# Tuning a helical minibinder against RfaH

The target was the transcriptional activator RfaH from Comamonadaceae, possibly a single domain of it: MNIALSRVEPSEPSKGESDEQGWYVAYTQPQREQLAQINLTLQGFEAYLCQYKTFKKSPDGLMAVLQPMFPRYIFFRPTHAGQSISVVRSTRGISFVLRFGLIPALLKPEELRMIKALESAQNQVDVGETSPFQPGLRVRLQNCGLNGLEGLVHSVSSKRVTLLIQLLGREKKLQLEHHQVELLDQ

The starting design was a 64-residue minibinder: QNKEFKEAAKSLAIFASMFSDFQKFFEKNVNNPKAKKLFEIVFKIFDRLFSEGLKELAEAKKKQ

The predicted pose of the binder on its target:
């Protein structure tokens, strides 16, 4: 029966979270997350695909690419009152809408905003979006008098790479310039 | 009924698969502080959704 998802036509700026439409979850066909996003949008839904930035080597250097953060999952919601989600089960690129019995799974608007904020912060790249250094990668020191010492990338800024190294059985942070560090995991 | 229970159980299995897929993503990014924070938030969201699904499964069982 009417397990109605509250569909609220936005006629004014948001006044609070109780008036805002939550987000449904769809499971896509393999590697068809972007296709699903396009088709949901064409059908009048708002669709959100969480992505993360990664770098791939090309003949001309590193190229930033976006990949799905949650492979095979996409969030969507109606954009107007009366818009039914029943069509989404047959949307191209979609396998099914996640349900618990007859009730579709529903994210609160603030929950997705939280994910979006962290996704945005993670996808900002201080070093002009061309840095090959990412946390967790193995590196070797060079041009600094500590040649051959190995460590892991802790963090990266526009001018510096902070490494974690093992020195005398203790973990130490060492901050170096980009030219003083060589990637080992490529 | 029994059919309603089966559908609820199937939905929970699919949700568990979704969570498993996210776990694999997290393992590839375990040393990234932003990924760890993101994982904690997503885990709380999935835990809430899973609890809702368990509640629906329990309701379906009562109708048997």
């Amino acid at each position: 029966m009417n397990i109605a998802l509250s569909r609220v036509e936005p006629s004014e700026p948001s006044k609070g979270e109780s008036d805002e439409q939550g987000w449904y979850v769809a499971y896509t066909q393999p590697q068809r997350e972007q296709l699903a996003q396009i088709n949901l949008t064409l059908q009048g839904f708002e669709a959100y695909l969480c992505q993360y930035k990664t770098f791939k080597k090309s003949p001309d250097g590193l190229m930033a690419v976006l990949q799905p953060m949650f492979p095979r999952y996409i969030f969507f919601r109606p954009t107007h009152a009366g818009q039914s989600i029943s069509v989404v089960r047959s949307t191209r690129g979609i396998s099914f809408v996640l349900r618990f019995g007859l009730i579709p799974a529903l994210l609160k608007p603030e929950e997705l905003r939280m994910i979006k904020a962290l996704e945005s912060a993670q996808n900002q790249v201080d070093v002009g979006e061309t840095s090959p250094f990412q946390p967790g990668l193995r590196v070797r020191l060079q041009n600094c008098g500590l040649n051959g010492l190995e460590g892991l990338v802790h963090s990266v800024s526009s001018k510096r790479v902070t490494l974690l190294i093992q020195l005398l059985g203790r973990e130490k942070k060492l901050q170096l310039e980009h030219h003083q560090v060589e990637l080992l995991d490529q | 009924q029994n059919k309603e229970f089966k559908e609820a159980a199937k939905s929970l299995a699919i949700f568990a698969s979704m969570f498993s897929d996210f776990q694999k993503f997290f393992e590839k990014n375990v040393n990234n502080p932003k990924a760890k924070k993101l994982f904690e938030i997503v885990f709380k969201i999935f835990d809430r959704l899973f609890s809702e699904g368990l509640k629906e499964l329990a309701e379906a069982k009562k109708k048997q």

The site was largely hydrophobic. The binder's first helix lay against target Tyr52, Met69, Phe70, Tyr73 and the stretch from Phe96 to Phe100. Its second helix met target Leu107 and a helical face bearing Glu111, Met114, Ile115 and Leu118.

All structures and binding outcomes here were computed, and none was measured. Each round made replacements in the parent, the best design up to that point, and was judged against it.

## Round 1: p.Lys63Arg

With p.Lys63Arg, the design ranked higher and became the parent. Position 63 lay near the end of the binder's second helix, where neither lysine nor arginine touched the target steadily. The positive charge was kept, and the contacts did not explain the gain.

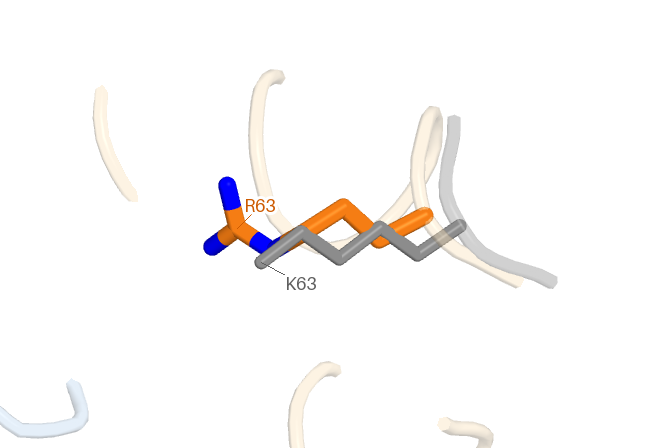
The p.Lys63Arg replacement, old side chain gray and new orange, with no target residue (blue in these close-ups) near enough to draw. Each close-up shows one of several predicted models, with close polar atoms joined by dashes; the text follows the consensus of the predictions, so the two can differ.

## Round 2: p.Phe15Thr

The p.Phe15Thr replacement was expected to hurt, and was dropped. In the binder's first helix, Phe15 had rested on target Leu98 and Phe100. Threonine only grazed them, and the binder shifted, rearranging its second-helix contacts. A short, polar side chain probably could not fill the space left by the ring.

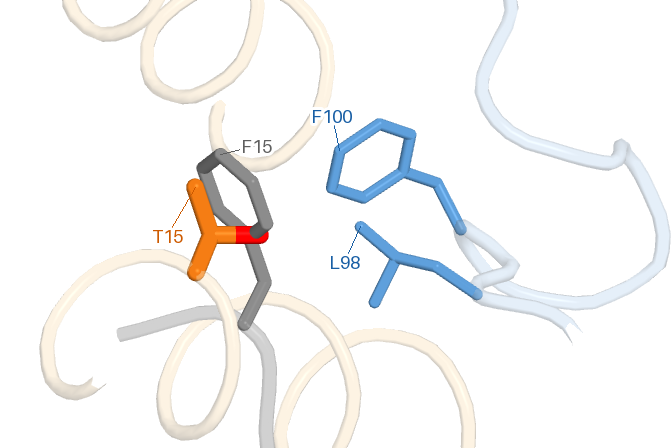
The p.Phe15Thr replacement beside target Leu98 and Phe100.

## Round 3: p.Arg48Met

The design carrying p.Arg48Met ranked far lower, so the parent stayed. From the second helix, binder Arg48 had formed a salt bridge with target Glu111 and a hydrogen bond to the backbone of target Leu106. Methionine is long but can supply neither interaction, which may be why the variant could not be placed reliably on the target.

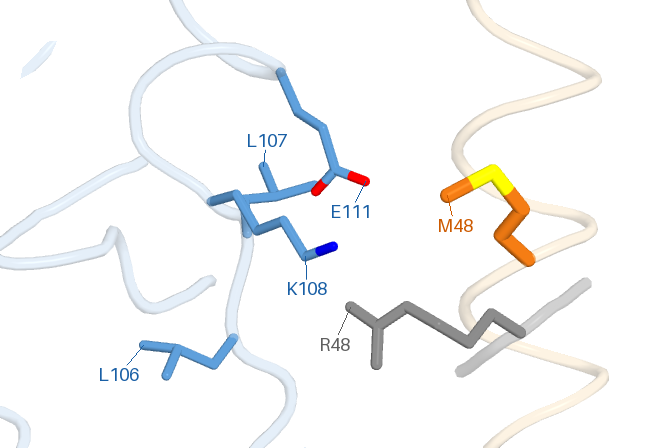
Position 48 in p.Arg48Met, with target Leu106, Leu107, Lys108 and Glu111.

## Round 4: p.Phe46Ile + p.Glu56Tyr

Together, p.Phe46Ile + p.Glu56Tyr left the ranking about level and were not kept. Both lay in the binder's second helix. Phe46 had no steady contact in this parent, and isoleucine merely brushed target Phe70. Tyrosine at binder position 56 kept glutamate's contact with target Phe100 while trading Ile103 for Gly101. Either both changes mattered little or their effects cancelled.

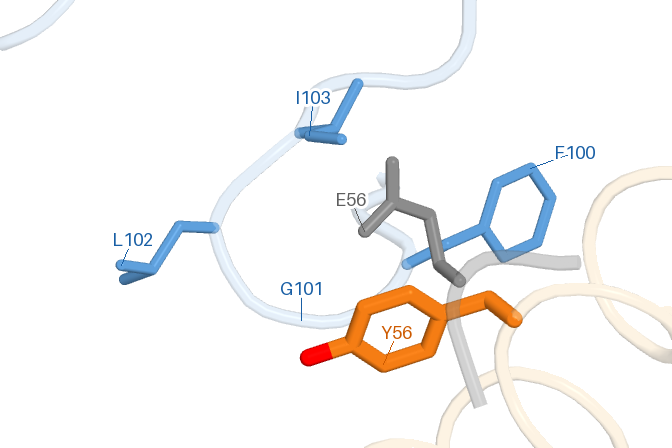
The p.Glu56Tyr replacement near target Phe100, Gly101, Leu102 and Ile103.

## Round 5: p.Glu7Ile + p.Ile41Glu

The pair p.Glu7Ile + p.Ile41Glu was expected to help greatly, and was carried forward. Binder position 7 had no steady target contact before or after, while Glu41 lay against target Met114 as isoleucine had. Glutamate can do this with the hydrocarbon part of its side chain.

The visible changes came along the first helix. Binder Ser11 gave up its hydrogen bond to the backbone of target Arg99 and settled on Phe96. Binder Ile14 reached target Tyr27, and the backbone of binder Phe15 gained a hydrogen bond to target Tyr73. This seating may explain the gain, though neither replacement could be credited alone.

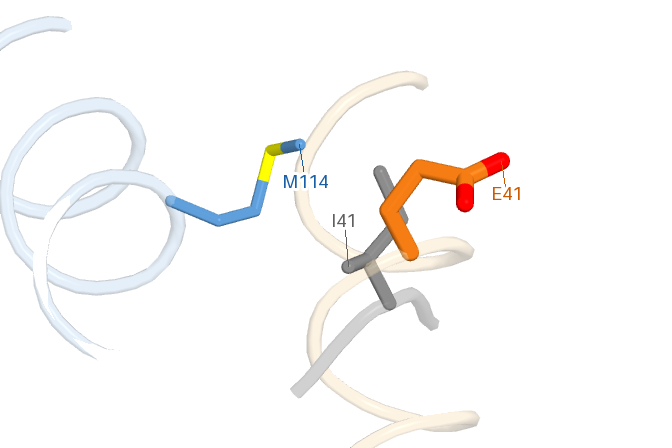
The p.Ile41Glu replacement against target Met114.

## Round 6: p.Ser11Val + p.Phe25Tyr

Combining p.Ser11Val + p.Phe25Tyr gave a lower-ranking design, which was set aside. In the binder's first helix, Val11 still touched target Phe96. Binder Phe25 had packed against target Tyr52, whereas tyrosine only skimmed Tyr52, Gln122 and Asp126. The added hydroxyl may have displaced the ring, but valine could also have contributed.

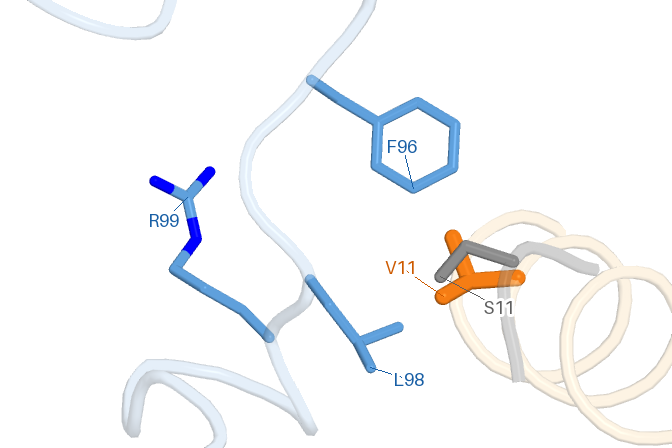
The p.Ser11Val replacement with target Phe96, Leu98 and Arg99.

## Round 7: p.Phe22Met + p.Phe25Leu + p.Arg48Asn

Making p.Phe22Met + p.Phe25Leu + p.Arg48Asn was expected to hurt badly, and the parent was retained. Binder Phe22, in the first helix, had spanned target Met69, Phe70 and Leu118; methionine reached only Phe70. Binder Leu25 kept target Tyr52 and added Met69, but binder Asn48, short and neutral, lost the salt bridge to target Glu111. The binder moved and its hydrogen bond from Phe15 disappeared. Losses on both helices probably added up.

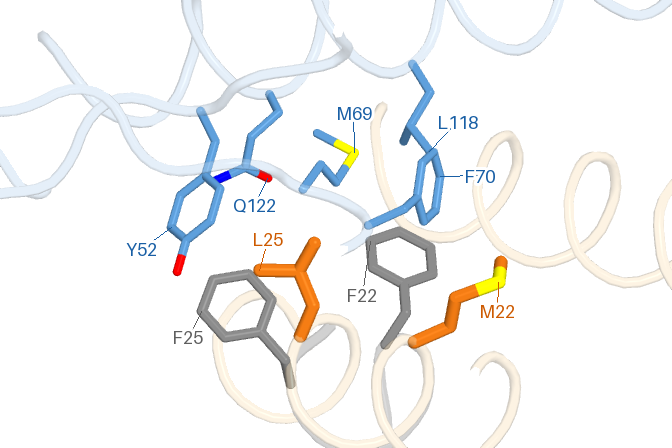
The p.Phe22Met and p.Phe25Leu replacements among target Tyr52, Met69, Phe70, Leu118 and Gln122.

## Round 8: p.Glu4Leu + p.Phe46Trp

The variant with p.Glu4Leu + p.Phe46Trp ranked much lower and was discarded. Near the binder's N-terminus, Leu4 packed against target Leu102, which glutamate had hardly touched. Binder Phe46 by now contacted target Phe70 and Ile115, and tryptophan did the same. However, binder Ser11 returned from target Phe96 to Arg99, and binder Phe15 lost its hold on target Tyr73. Either the new hydrophobic contact or the bulkier ring may have unseated the first helix.

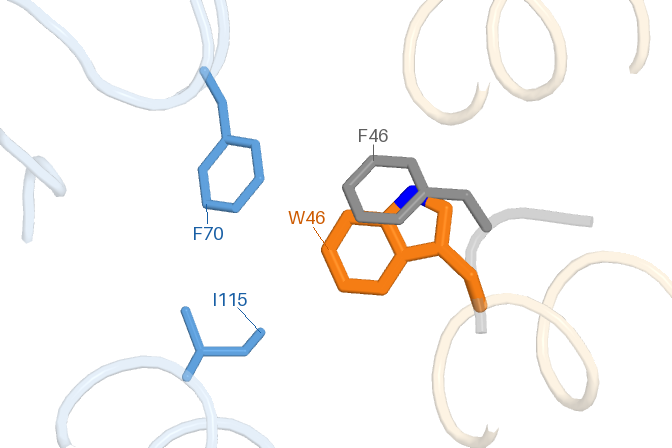
The p.Phe46Trp replacement next to target Phe70 and Ile115.

## Round 9: p.Phe15Ser + p.Ile45Lys

For p.Phe15Ser + p.Ile45Lys, the ranking fell steeply, leaving the parent in place. Binder Phe15 had covered target Tyr73 and Leu98, and binder Ile45 had lain on target Glu111 and Met114. No dependable binding arrangement emerged for the variant. Serine removed the ring, as threonine had, while lysine put a charge at a packing position; either could have been damaging.

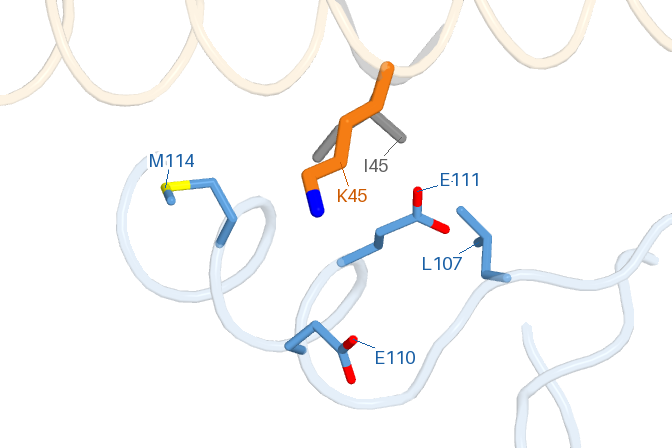
The p.Ile45Lys replacement, overlaid on the parent's pose, near target Leu107, Glu110, Glu111 and Met114.

## Round 10: p.Ile14Leu

On its own, p.Ile14Leu was expected to hurt considerably, and was not adopted. Binder Ile14 had touched target Tyr27. Leucine turned to target Phe96 instead, with its backbone hydrogen-bonded to Tyr73. Meanwhile, binder Ser11 lost target Phe96, binder Phe15 stopped packing on target Tyr73, and binder Arg48 came near the like-charged target Lys108. In this parent, moving a side-chain branch apparently disturbed the neighboring contacts.

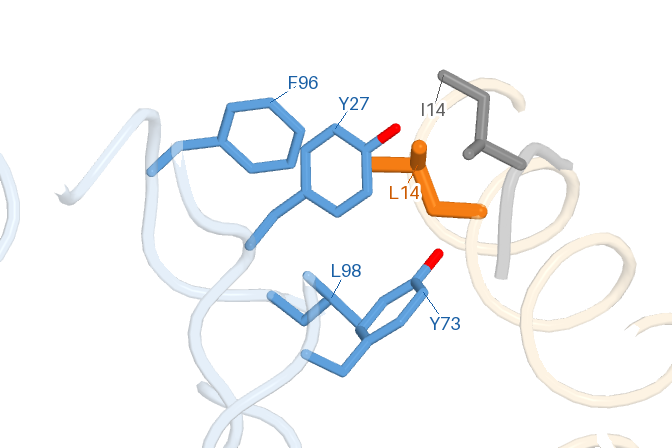
The p.Ile14Leu replacement amid target Tyr27, Tyr73, Phe96 and Leu98.

## Round 11: p.Ala8Pro + p.Ala60Glu

A much lower rank followed p.Ala8Pro + p.Ala60Glu, and both were left behind. Binder Pro8 pressed on target Gly101, which alanine had only brushed, and binder Glu60 gained a faint contact with the same glycine. Binder Ser11 and Phe15 lost their packing on target Phe96 and Tyr73, respectively. Proline lacks the backbone NH that a helix uses, so distortion of the first helix was plausible but untested in isolation.

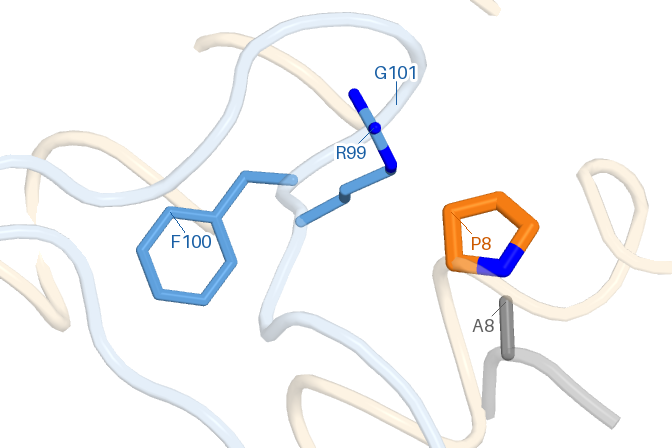
The p.Ala8Pro replacement by target Arg99, Phe100 and Gly101.

## Round 12: p.Met18Leu + p.Phe25Tyr

The combination p.Met18Leu + p.Phe25Tyr ranked lower, and the parent stood. In the binder's first helix, Leu18 kept methionine's contacts with target Phe70 and Tyr73. Binder Tyr25 stayed on target Tyr52 and added a hydrogen bond to Gln122, so the contacts offered no clear explanation. Both designs containing Tyr25 had ranked lower, casting suspicion on it without isolating it.

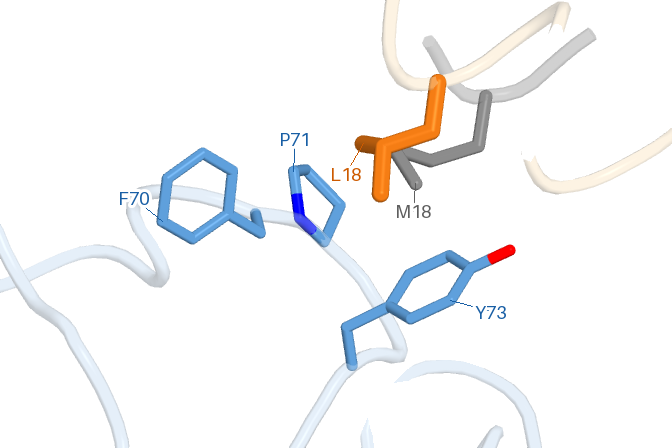
The p.Met18Leu replacement alongside target Phe70, Pro71 and Tyr73.

## Round 13: p.Ser11Asn + p.Ile14Leu + p.Glu56Lys

The set p.Ser11Asn + p.Ile14Leu + p.Glu56Lys was expected to help, and gave the new parent. Each binder position kept its target partner: Asn11 on Phe96, Leu14 on Tyr27 and Lys56 on Phe100. Leucine had behaved differently in round 10, where it left Tyr27. Its effect therefore seemed to depend on the accompanying replacements, perhaps on Asn11 one helical turn away. The unchanged contacts did not reveal the source of the gain.

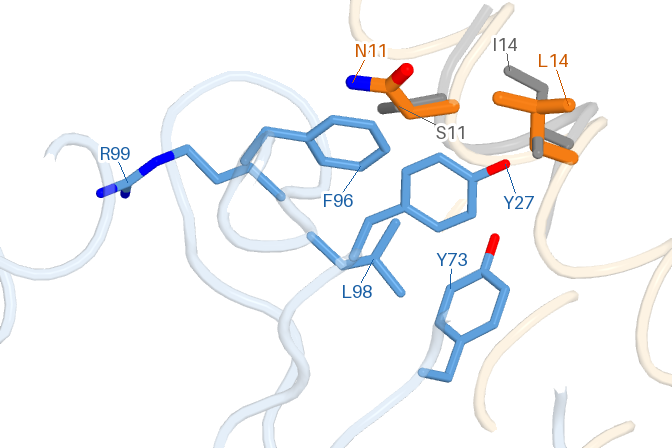
The p.Ser11Asn and p.Ile14Leu replacements facing target Tyr27, Tyr73, Phe96, Leu98 and Arg99.

## Round 14: p.Phe22Leu

With p.Phe22Leu, the design ranked far below the parent and was dropped. Like methionine earlier, leucine at this binder position kept target Phe70 but lost Met69 and Leu118. Being hydrophobic was apparently insufficient: the broad ring seemed necessary to bridge the target's loop and helix.

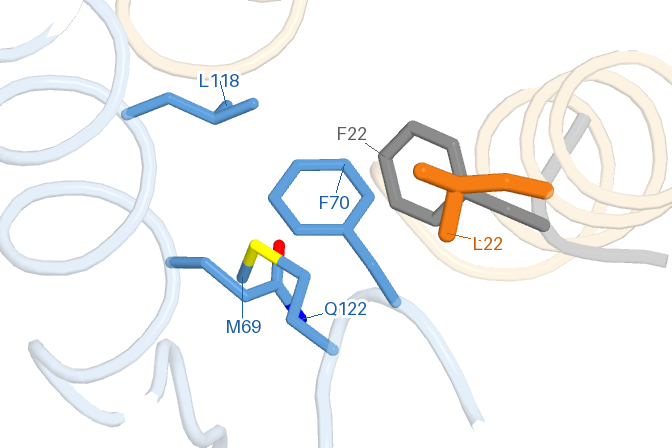
The p.Phe22Leu replacement with target Met69, Phe70, Leu118 and Gln122.

## Round 15: p.Ser17Arg + p.Phe25Val + p.Leu38His

Introducing p.Ser17Arg + p.Phe25Val + p.Leu38His was expected to hurt severely, so none was kept. Binder Arg17 grazed target Tyr27, where serine had made no steady contact, and binder Val25 still touched target Tyr52. In the second helix, His38 kept leucine's partners, target Ala117 and Leu118, but brought a polar ring to that hydrophobic patch. Binder Asn11 moved from target Phe96 to Arg99, binder Leu12 lost target Phe100, and the hydrogen bond to target Tyr73 passed from binder Phe15 to Leu14. No single replacement could be blamed.

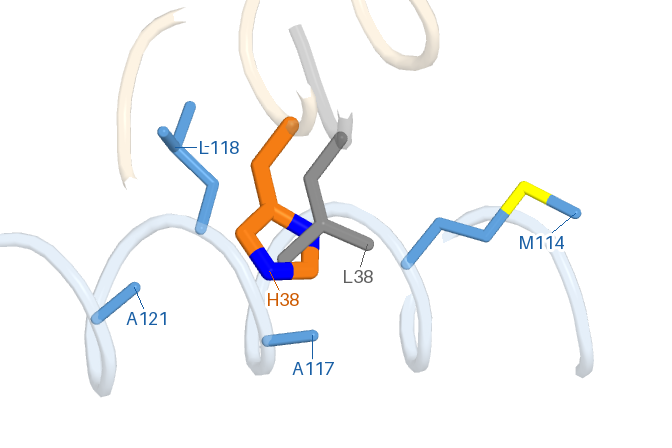
The p.Leu38His replacement over target Met114, Ala117, Leu118 and Ala121.

## Round 16: p.Phe25Val + p.Ala35Leu + p.Leu38His

The design bearing p.Phe25Val + p.Ala35Leu + p.Leu38His ranked far lower and did not replace the parent. Binder Val25 lost steady contact with the target. In the second helix, Leu35 extended from target Ala121 to Gln122 and Val125, and His38 added target Ala121. Yet the binder shifted, losing contacts from its Leu12, Phe26 and Glu41 to target Phe100, Leu118 and Met114, respectively. Extra bulk here may have cost packing elsewhere.

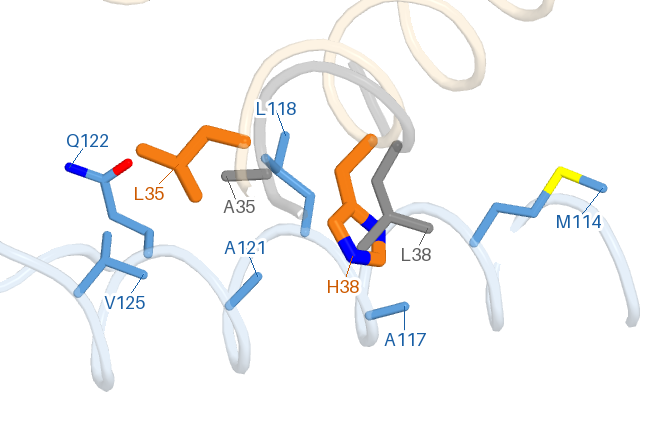
The p.Leu38His and p.Ala35Leu replacements along target Met114, Ala117, Leu118, Ala121, Gln122 and Val125.

## The final design

The best design came from round 13 and carried p.Glu7Ile + p.Ser11Asn + p.Ile14Leu + p.Ile41Glu + p.Glu56Lys + p.Lys63Arg. It ranked far above the start, with a confidently predicted interface.

Its sequence was: QNKEFKIAAKNLALFASMFSDFQKFFEKNVNNPKAKKLFEEVFKIFDRLFSEGLKKLAEAKKRQ

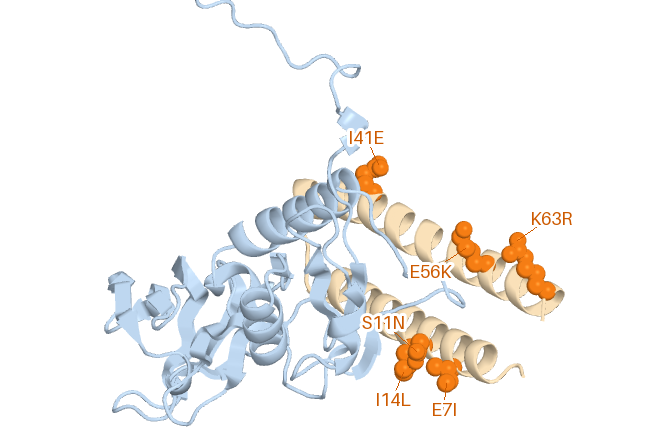
The final complex, target pale blue and binder pale orange, with side chains that differ from the start as orange spheres.

## What this target wants from a binder

The predictions favored two large aromatic anchors on the binder's first helix: Phe15 against target Tyr73 and Leu98, and Phe22 across target Met69, Phe70 and Leu118. On the second helix they favored Arg48, whose long, positive side chain reached target Glu111 and the Leu106 backbone. Single replacements supported all three choices.

With less certainty, they favored keeping binder Phe25 on target Tyr52, and hydrophobic binder residues at Met18, Leu38, Ile45 and Phe46. Polar side chains were accommodated at binder positions 11, 41 and 56. The better designs from round 5 onward held binder position 11 on target Phe96, position 14 on Tyr27 and Phe15 on Tyr73.

The predictions argued against shrinking the aromatic anchors, neutralizing position 48 and, more tentatively, placing proline in the first helix. They also disfavored designs that gained a local contact while disturbing the seating of that helix.